The target was Putative ACR, COG1430, from Lautropia: MAAPAPAGLADGGTHWARGWRRAQGASIRMASLLLVAGTSLAGIQPAQATPPYRMPVVELEAGGQRIDAELARTEPERERGLMHRTVMPENHGMLFVFEQPAQYCFWMRNTLIPLTVAFLDEDGKVADLADMQPRDERSHCPSRPVRHALEMNQGWFDAHGVKVGDVVKGLETVPNGEPKP

The starting binder was this nanobody, numbered sequentially along its chain: EVQLLESGGGEVQPGGSLRLSCAASGFTFSSYIMSWYRQAPGKQREWVSTIDRAGDPYYAESVKGRFTISRDNAKNTLYLQMSSLRAEDTAVYYCAKLKNRRWLILNSPSSVDYWGQGTLVTVKP

Structure prediction before any mutation:
């Protein structure tokens, strides 16, 4: 009885597909010098400090581009958001999912990478876009109540021609947000 | 221990002015979004005004143009300057420290982390 597998990001750790082939090859050979130490002691991977929560992931689409969005639907997930991240892959983002529509204002608490938030209406239509810088102390609020907010690396929406009024697809399979405890 | 201590309430004639203060301690004041709420007798507590970390203010429609929220981060103090007061402004006024998270509903009690003790404002008929 396998638990549901983690989202497709399990092999996303190979995001080195950016094309330094020589370095990638060398790294793999150096990694195989793990000297079977892992095979001698199951779980030899050093016990890392607990990694950031990364599950689950949902696939969305906007501007003809697939998006892999981490799903923040519980209160702890929404509170943490993308805090402390120092990099995010180009087509990755986070979808905040709330139980009830409201004008959820966002601010850049402990958030180190530049982001754009898209506030989405019930049909996935972009109601508002706001660029947010890591030191931005302002609140960024949607013009009307929403249940979904999608954060992407800043510049992503512009690069793919996604504007207010355009539709982010894929929301129909997203579970509702959990109530505040 | 977080404390929020309001002062400056009192009785005033219609059209008058009052300045409320909220002395904050037990947390890094400059790091938090702060609000004023009020509760009239027999009514639910209602949002009055919010000021974010950048000093940008937000007001309920009923007080816009008459009330001014401000903050002095060096003194750990939140202010509400009230002018053109009306009988319907009679209420206990509460200072509120909002939750410290990536998102907030700036005009909802659900965003409040700690409430002050309140100060009574009475606008005479």

Every structure and binding outcome here was estimated by computation, and none was measured.

The first mutant changed binder lysine 99 to arginine, in CDR3, where the lysine sat near the target's Lys180. The substitution was predicted to be tolerated, with no real gain, so the starting nanobody remained the template, the best design so far. Arginine kept a positive charge beside Lys180, probably leaving any repulsion in place.

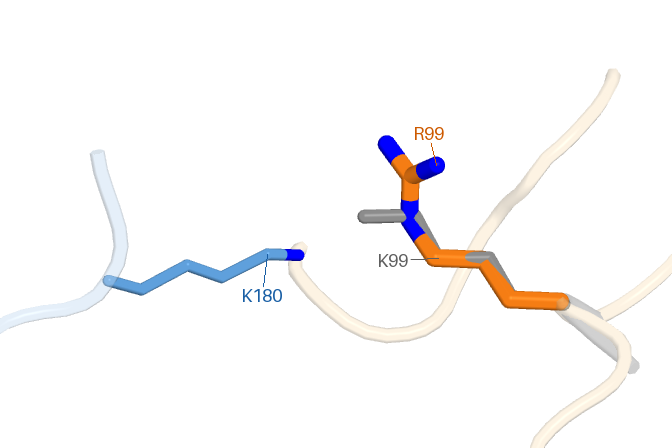
Lysine 99 to arginine near target Lys180, with the old side chain gray, the new one orange and target residues blue. The close-ups each come from a single predicted structure, whose polar contacts are dashed; only those that persist from model to model count as bonds in the text.

Next came binder isoleucine 33 to leucine, at a CDR1 position that only grazed the target's Ser139. The calculation had no preference, and the template stood. Leucine rested against target Trp107, but exchanging similar hydrophobic side chains apparently made little difference.

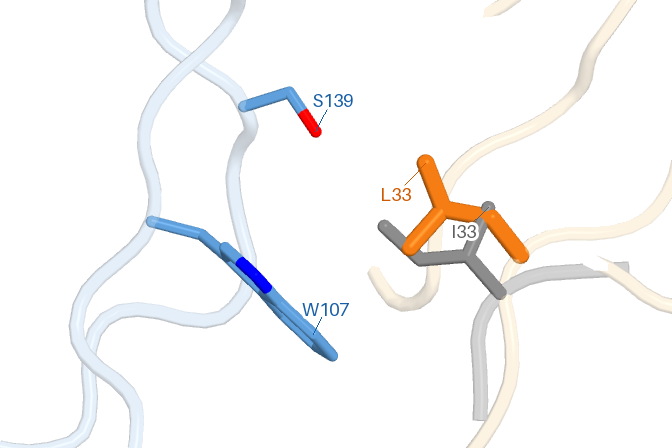
Isoleucine 33 to leucine, with target Trp107 and Ser139.

Back in CDR3, a mutant took binder asparagine 100 to aspartate. The asparagine lay against target Trp107 and Arg109, hydrogen bonding to the latter. This was predicted to be neutral and was not kept. Aspartate formed a salt bridge with Arg109 but lost Trp107, and binder Arg102 stopped packing against Arg109, so gains and losses may have cancelled.

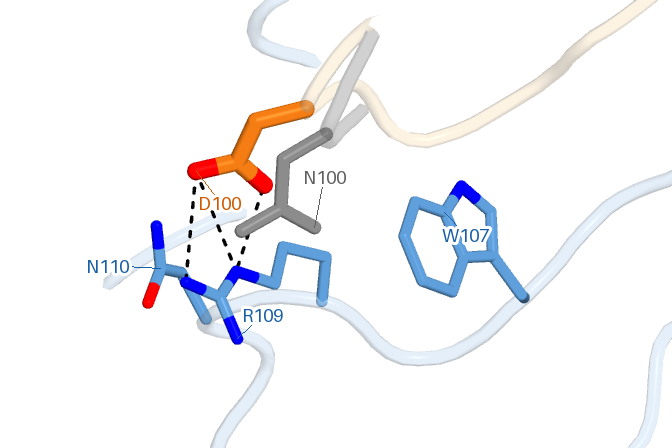
Asparagine 100 to aspartate, with target Trp107, Arg109 and Asn110.

Binder serine 31 to glycine removed a CDR1 side chain that just brushed target Trp107. The mutant came out level with the template and was set aside. The binder shifted, and the glycine backbone hydrogen bonded to target Arg109. The serine side chain seemed to have contributed little.

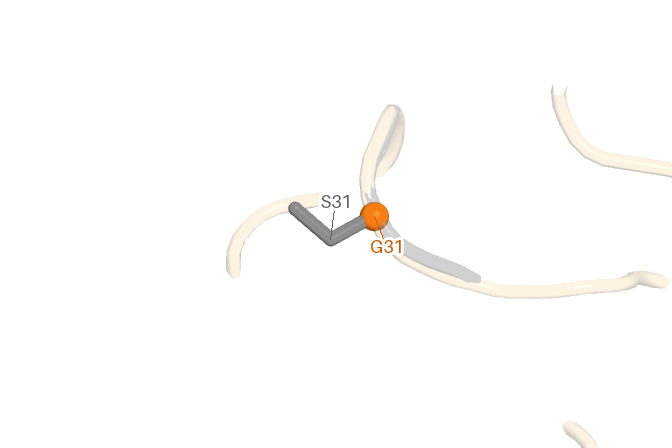
Serine 31 to glycine, with no target residue near enough to draw.

Then came binder leucine 106 to tyrosine, in CDR3, where leucine leaned on target Cys105. It was predicted to be tolerated, without displacing the template. In a shifted pose, tyrosine touched target Cys105, Ser139 and Cys141 and hydrogen bonded to Ser139. Accommodating the rigid ring may have cost as much as those contacts returned.

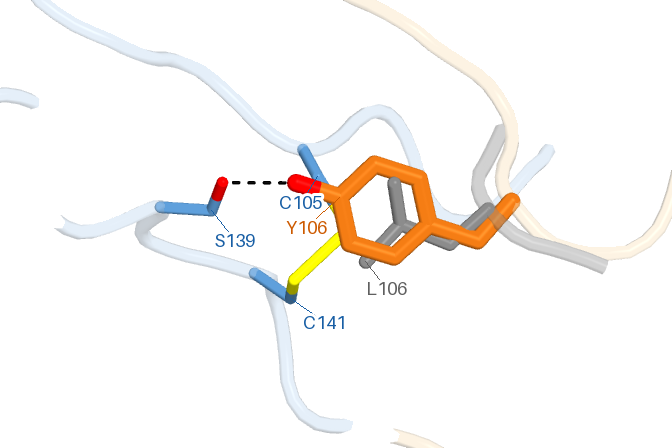
Leucine 106 to tyrosine, with target Cys105, Ser139 and Cys141.

Another mutant changed binder leucine 106 to methionine, again at the contact with target Cys105. The calculation favored it, and it became the template. Methionine also lay against Cys105, so the contacts did not explain the gain. Perhaps a flexible, unbranched chain fitted this surface better than either leucine or tyrosine.

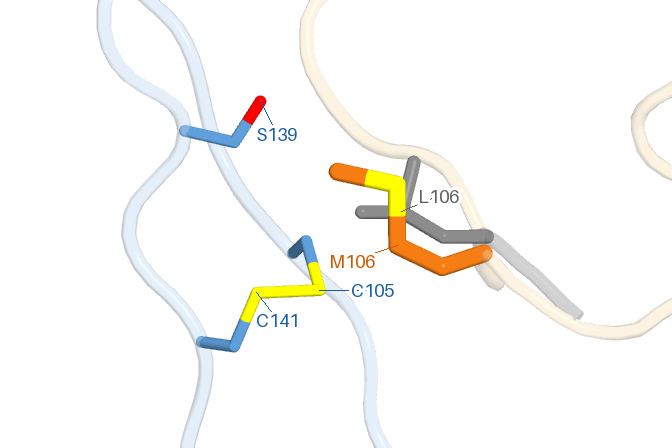
Leucine 106 to methionine, with target Cys105, Ser139 and Cys141.

In CDR2, binder aspartate 52 to asparagine altered a side chain that hydrogen bonded to the backbone of target Ser139. This was predicted to be severely damaging, and the template was retained. The mutant could not be placed on the target reliably, so its contacts were unknown. Since the two residues are nearly the same size, the charged carboxylate, a stronger hydrogen bond acceptor, may have been what anchored this loop.

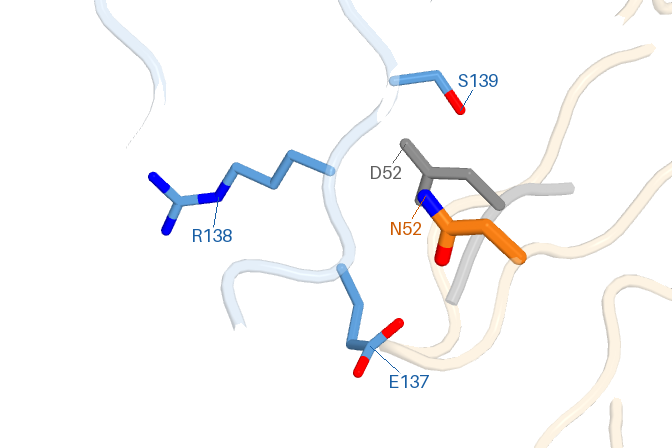
Aspartate 52 to asparagine, with target Glu137, Arg138 and Ser139.

Nearby, binder alanine 54 to valine enlarged a residue nestled against target Glu137 and Arg138. It was disfavored by the calculation and dropped. Valine touched the same neighbors, and binder Trp103 gained contact with target Phe96, but binder Tyr58 came away from target Cys141. The branched side chain may have nudged CDR2 out of position.

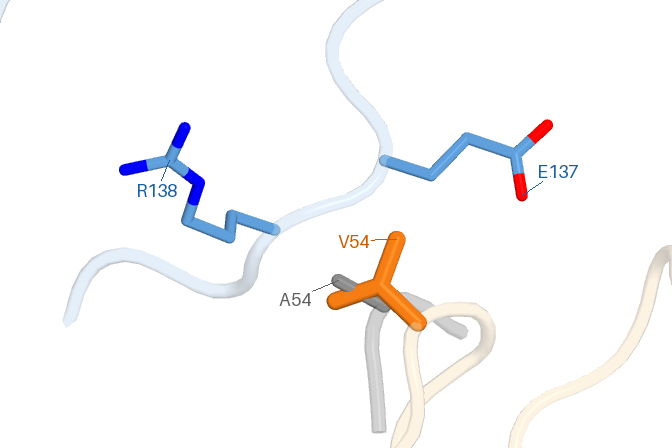
Alanine 54 to valine, with target Glu137 and Arg138.

The next substitution was binder leucine 104 to tryptophan, in CDR3. Leucine engaged the target strand through a backbone-to-backbone hydrogen bond with Cys105. The change was predicted to be highly advantageous, and it joined Met106 in the template. Tryptophan kept that bond, packed against target Cys105 and Ser139, and hydrogen bonded to Ser139. Binder Asp52 gained a further hydrogen bond to Ser139, and binder Met106 paired its backbone with target Gln103, although binder Trp103 lost its bond to target Arg78 and binder Ile105 left target Ala102. The broad indole probably filled space that leucine could not, seating CDR3 better along the strand.

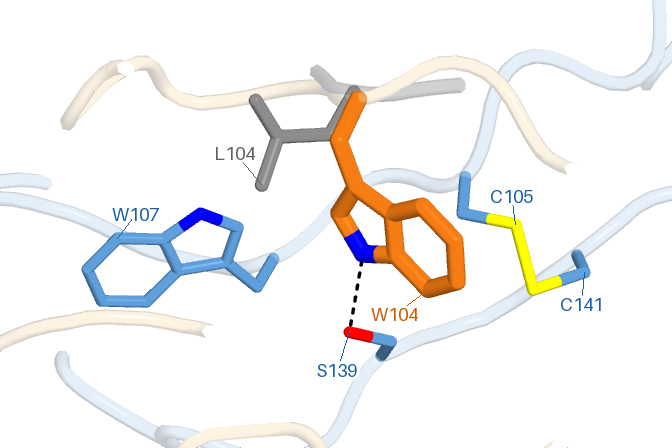
Leucine 104 to tryptophan, with target Cys105, Trp107, Ser139 and Cys141.

Binder arginine 101 to glutamate reversed a CDR3 charge. The arginine formed salt bridges with Glu75 and Glu79 on a target helix and a backbone hydrogen bond to target Trp107, but it also sat near target Lys180. The calculation disfavored the reversal, so arginine stayed. Glutamate kept the backbone bond and paired with Lys180, yet now faced both acidic residues. Complementing the helix appeared to matter more than satisfying the lysine.

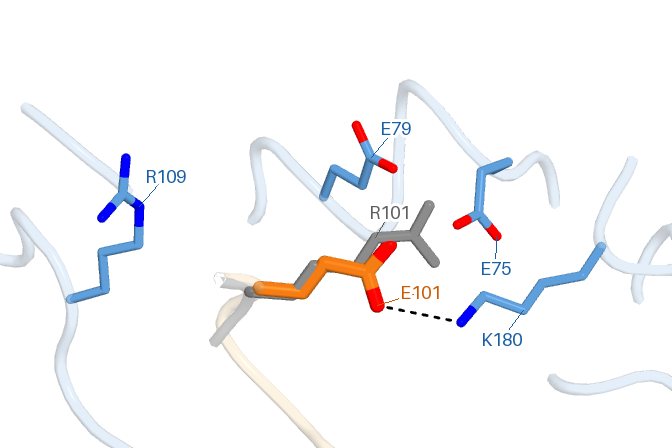
Arginine 101 to glutamate, with target Glu75, Glu79, Arg109 and Lys180.

Binder alanine 54 to valine then returned on the template carrying Trp104, where alanine rested against target Arg138. It was predicted to be strongly damaging and was discarded. Valine still touched Arg138, but binder Asp52 lost its packing and its added hydrogen bond with target Ser139. A backbone bond to target Arg109 also passed from binder Asn100 to binder Ser31. As before, extra bulk seemed to disturb neighboring CDR2 contacts.

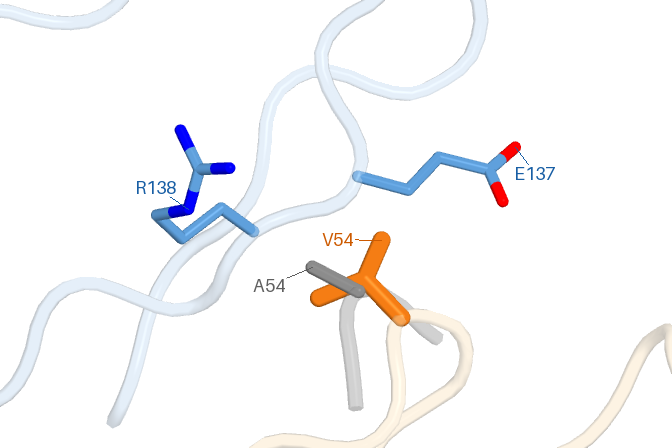
Alanine 54 to valine on the later template, with target Glu137 and Arg138.

Binder isoleucine 105 to threonine put a smaller, polar residue where CDR3 lay against target Tyr104. This was predicted to be advantageous and was carried into the template. Threonine preserved that packing, while binder Asn107 gained a hydrogen bond to target Gln103. Keeping the branched shape with less bulk may have let the neighboring stretch of loop settle closer.

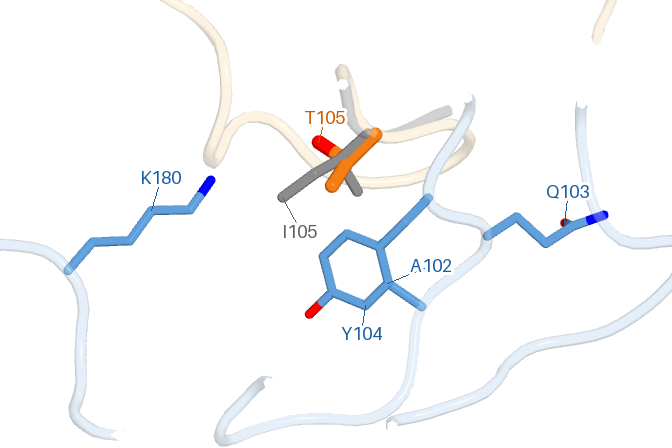
Isoleucine 105 to threonine, with target Ala102, Gln103, Tyr104 and Lys180.

Further along CDR3 came binder serine 111 to glutamate, where serine made only glancing contact with target Lys180. The mutant was disfavored by the calculation and left behind. Glutamate lay against Lys180 and formed a salt bridge, but binder Met106 lost target Cys105, and binder Asn107 lost its bond to target Gln103. Reaching the lysine may have drawn the loop away from more useful contacts.

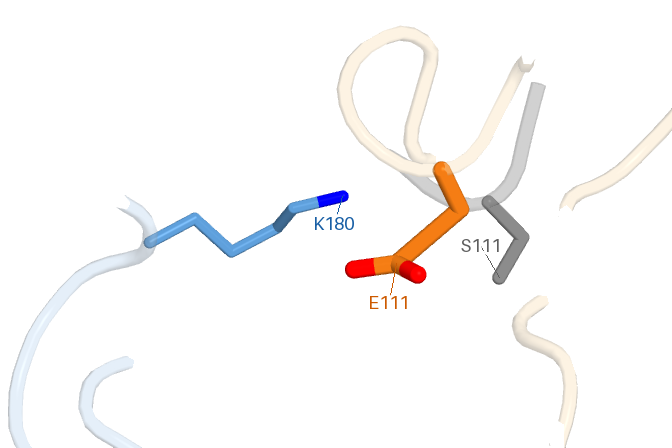
Serine 111 to glutamate, with target Lys180.

Another CDR3 mutant changed binder arginine 102 to tryptophan. On the target, the arginine touched Met83, hydrogen bonded to Thr111 and the Trp107 backbone, and formed a salt bridge with Glu151. The substitution was predicted to be damaging, and the template held. Tryptophan packed against target Arg78, Glu79, Phe96, Phe106, Trp107 and Arg109 and hydrogen bonded to the target backbone, but gave up Met83, Thr111 and Glu151. Binder Arg101 and Trp103 lost some packing too. Broad contact apparently could not replace well-matched polar partners.

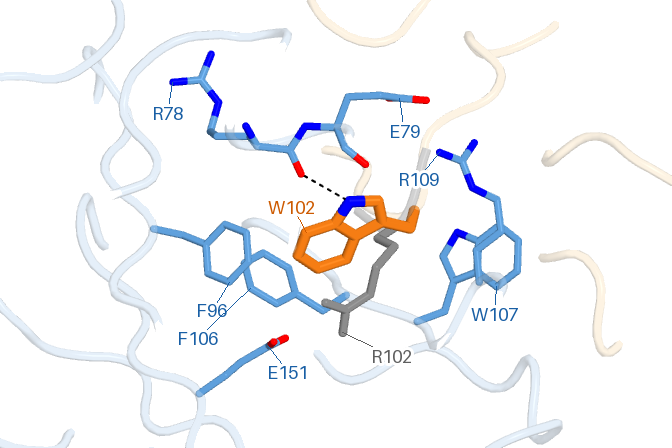
Arginine 102 to tryptophan, with target residues including Arg78, Phe96, Trp107 and Glu151.

Binder tryptophan 104 to tyrosine exchanged the ring that lay on target Cys105 and Ser139 and hydrogen bonded to Ser139. The calculation strongly disfavored it, so tryptophan remained. Tyrosine reproduced those contacts and even reached target Trp107. However, binder Tyr58 lost its packing against target Ser139 and Cys141, and binder Met106 lost its backbone bond to target Gln103. The indole's size and shape probably supported the surrounding interface in a way neither tyrosine nor leucine could.

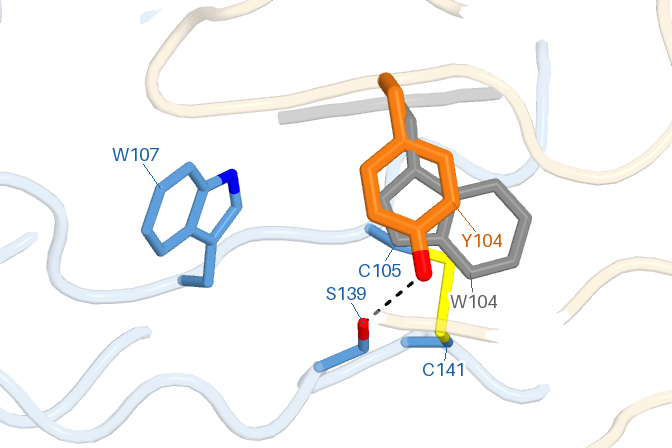
Tryptophan 104 to tyrosine, with target Cys105, Trp107, Ser139 and Cys141.

The best design overall, strongly favored over the start by the calculation, carried Trp104, Thr105 and Met106: EVQLLESGGGEVQPGGSLRLSCAASGFTFSSYIMSWYRQAPGKQREWVSTIDRAGDPYYAESVKGRFTISRDNAKNTLYLQMSSLRAEDTAVYYCAKLKNRRWWTMNSPSSVDYWGQGTLVTVKP

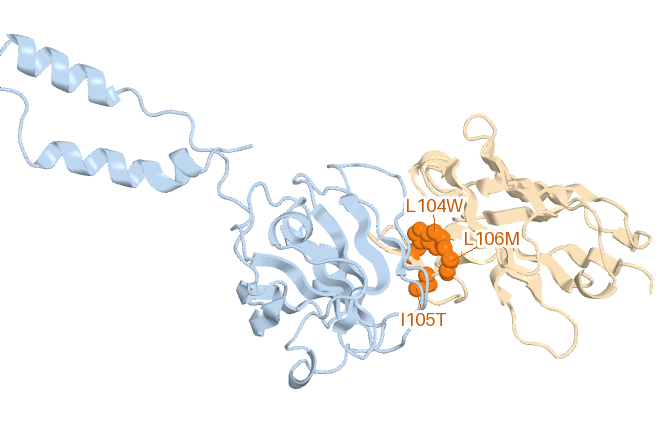
The final complex, with the target pale blue, the binder pale orange and the substituted side chains as orange spheres.

So what did this target want? The predictions favored a CDR3 whose backbone paired with target Gln103, Cys105 and Trp107. Along that stretch of the binder, they preferred a large indole at 104, a small polar threonine at 105 and a flexible methionine at 106, while the unvaried Trp103 rested among target aromatics. They also favored binder arginines at 101, facing target Glu75 and Glu79, and at 102, reaching target Glu151. In CDR2, they preferred aspartate at 52 to hold target Ser139, and a small residue at 54.

The predictions argued against neutralizing binder Asp52, enlarging Ala54, replacing Arg102 with a bulky aromatic or shrinking the ring at 104, and against adding acids to pair with target Lys180. New contacts at one position were a poor guide unless the surrounding interface also held.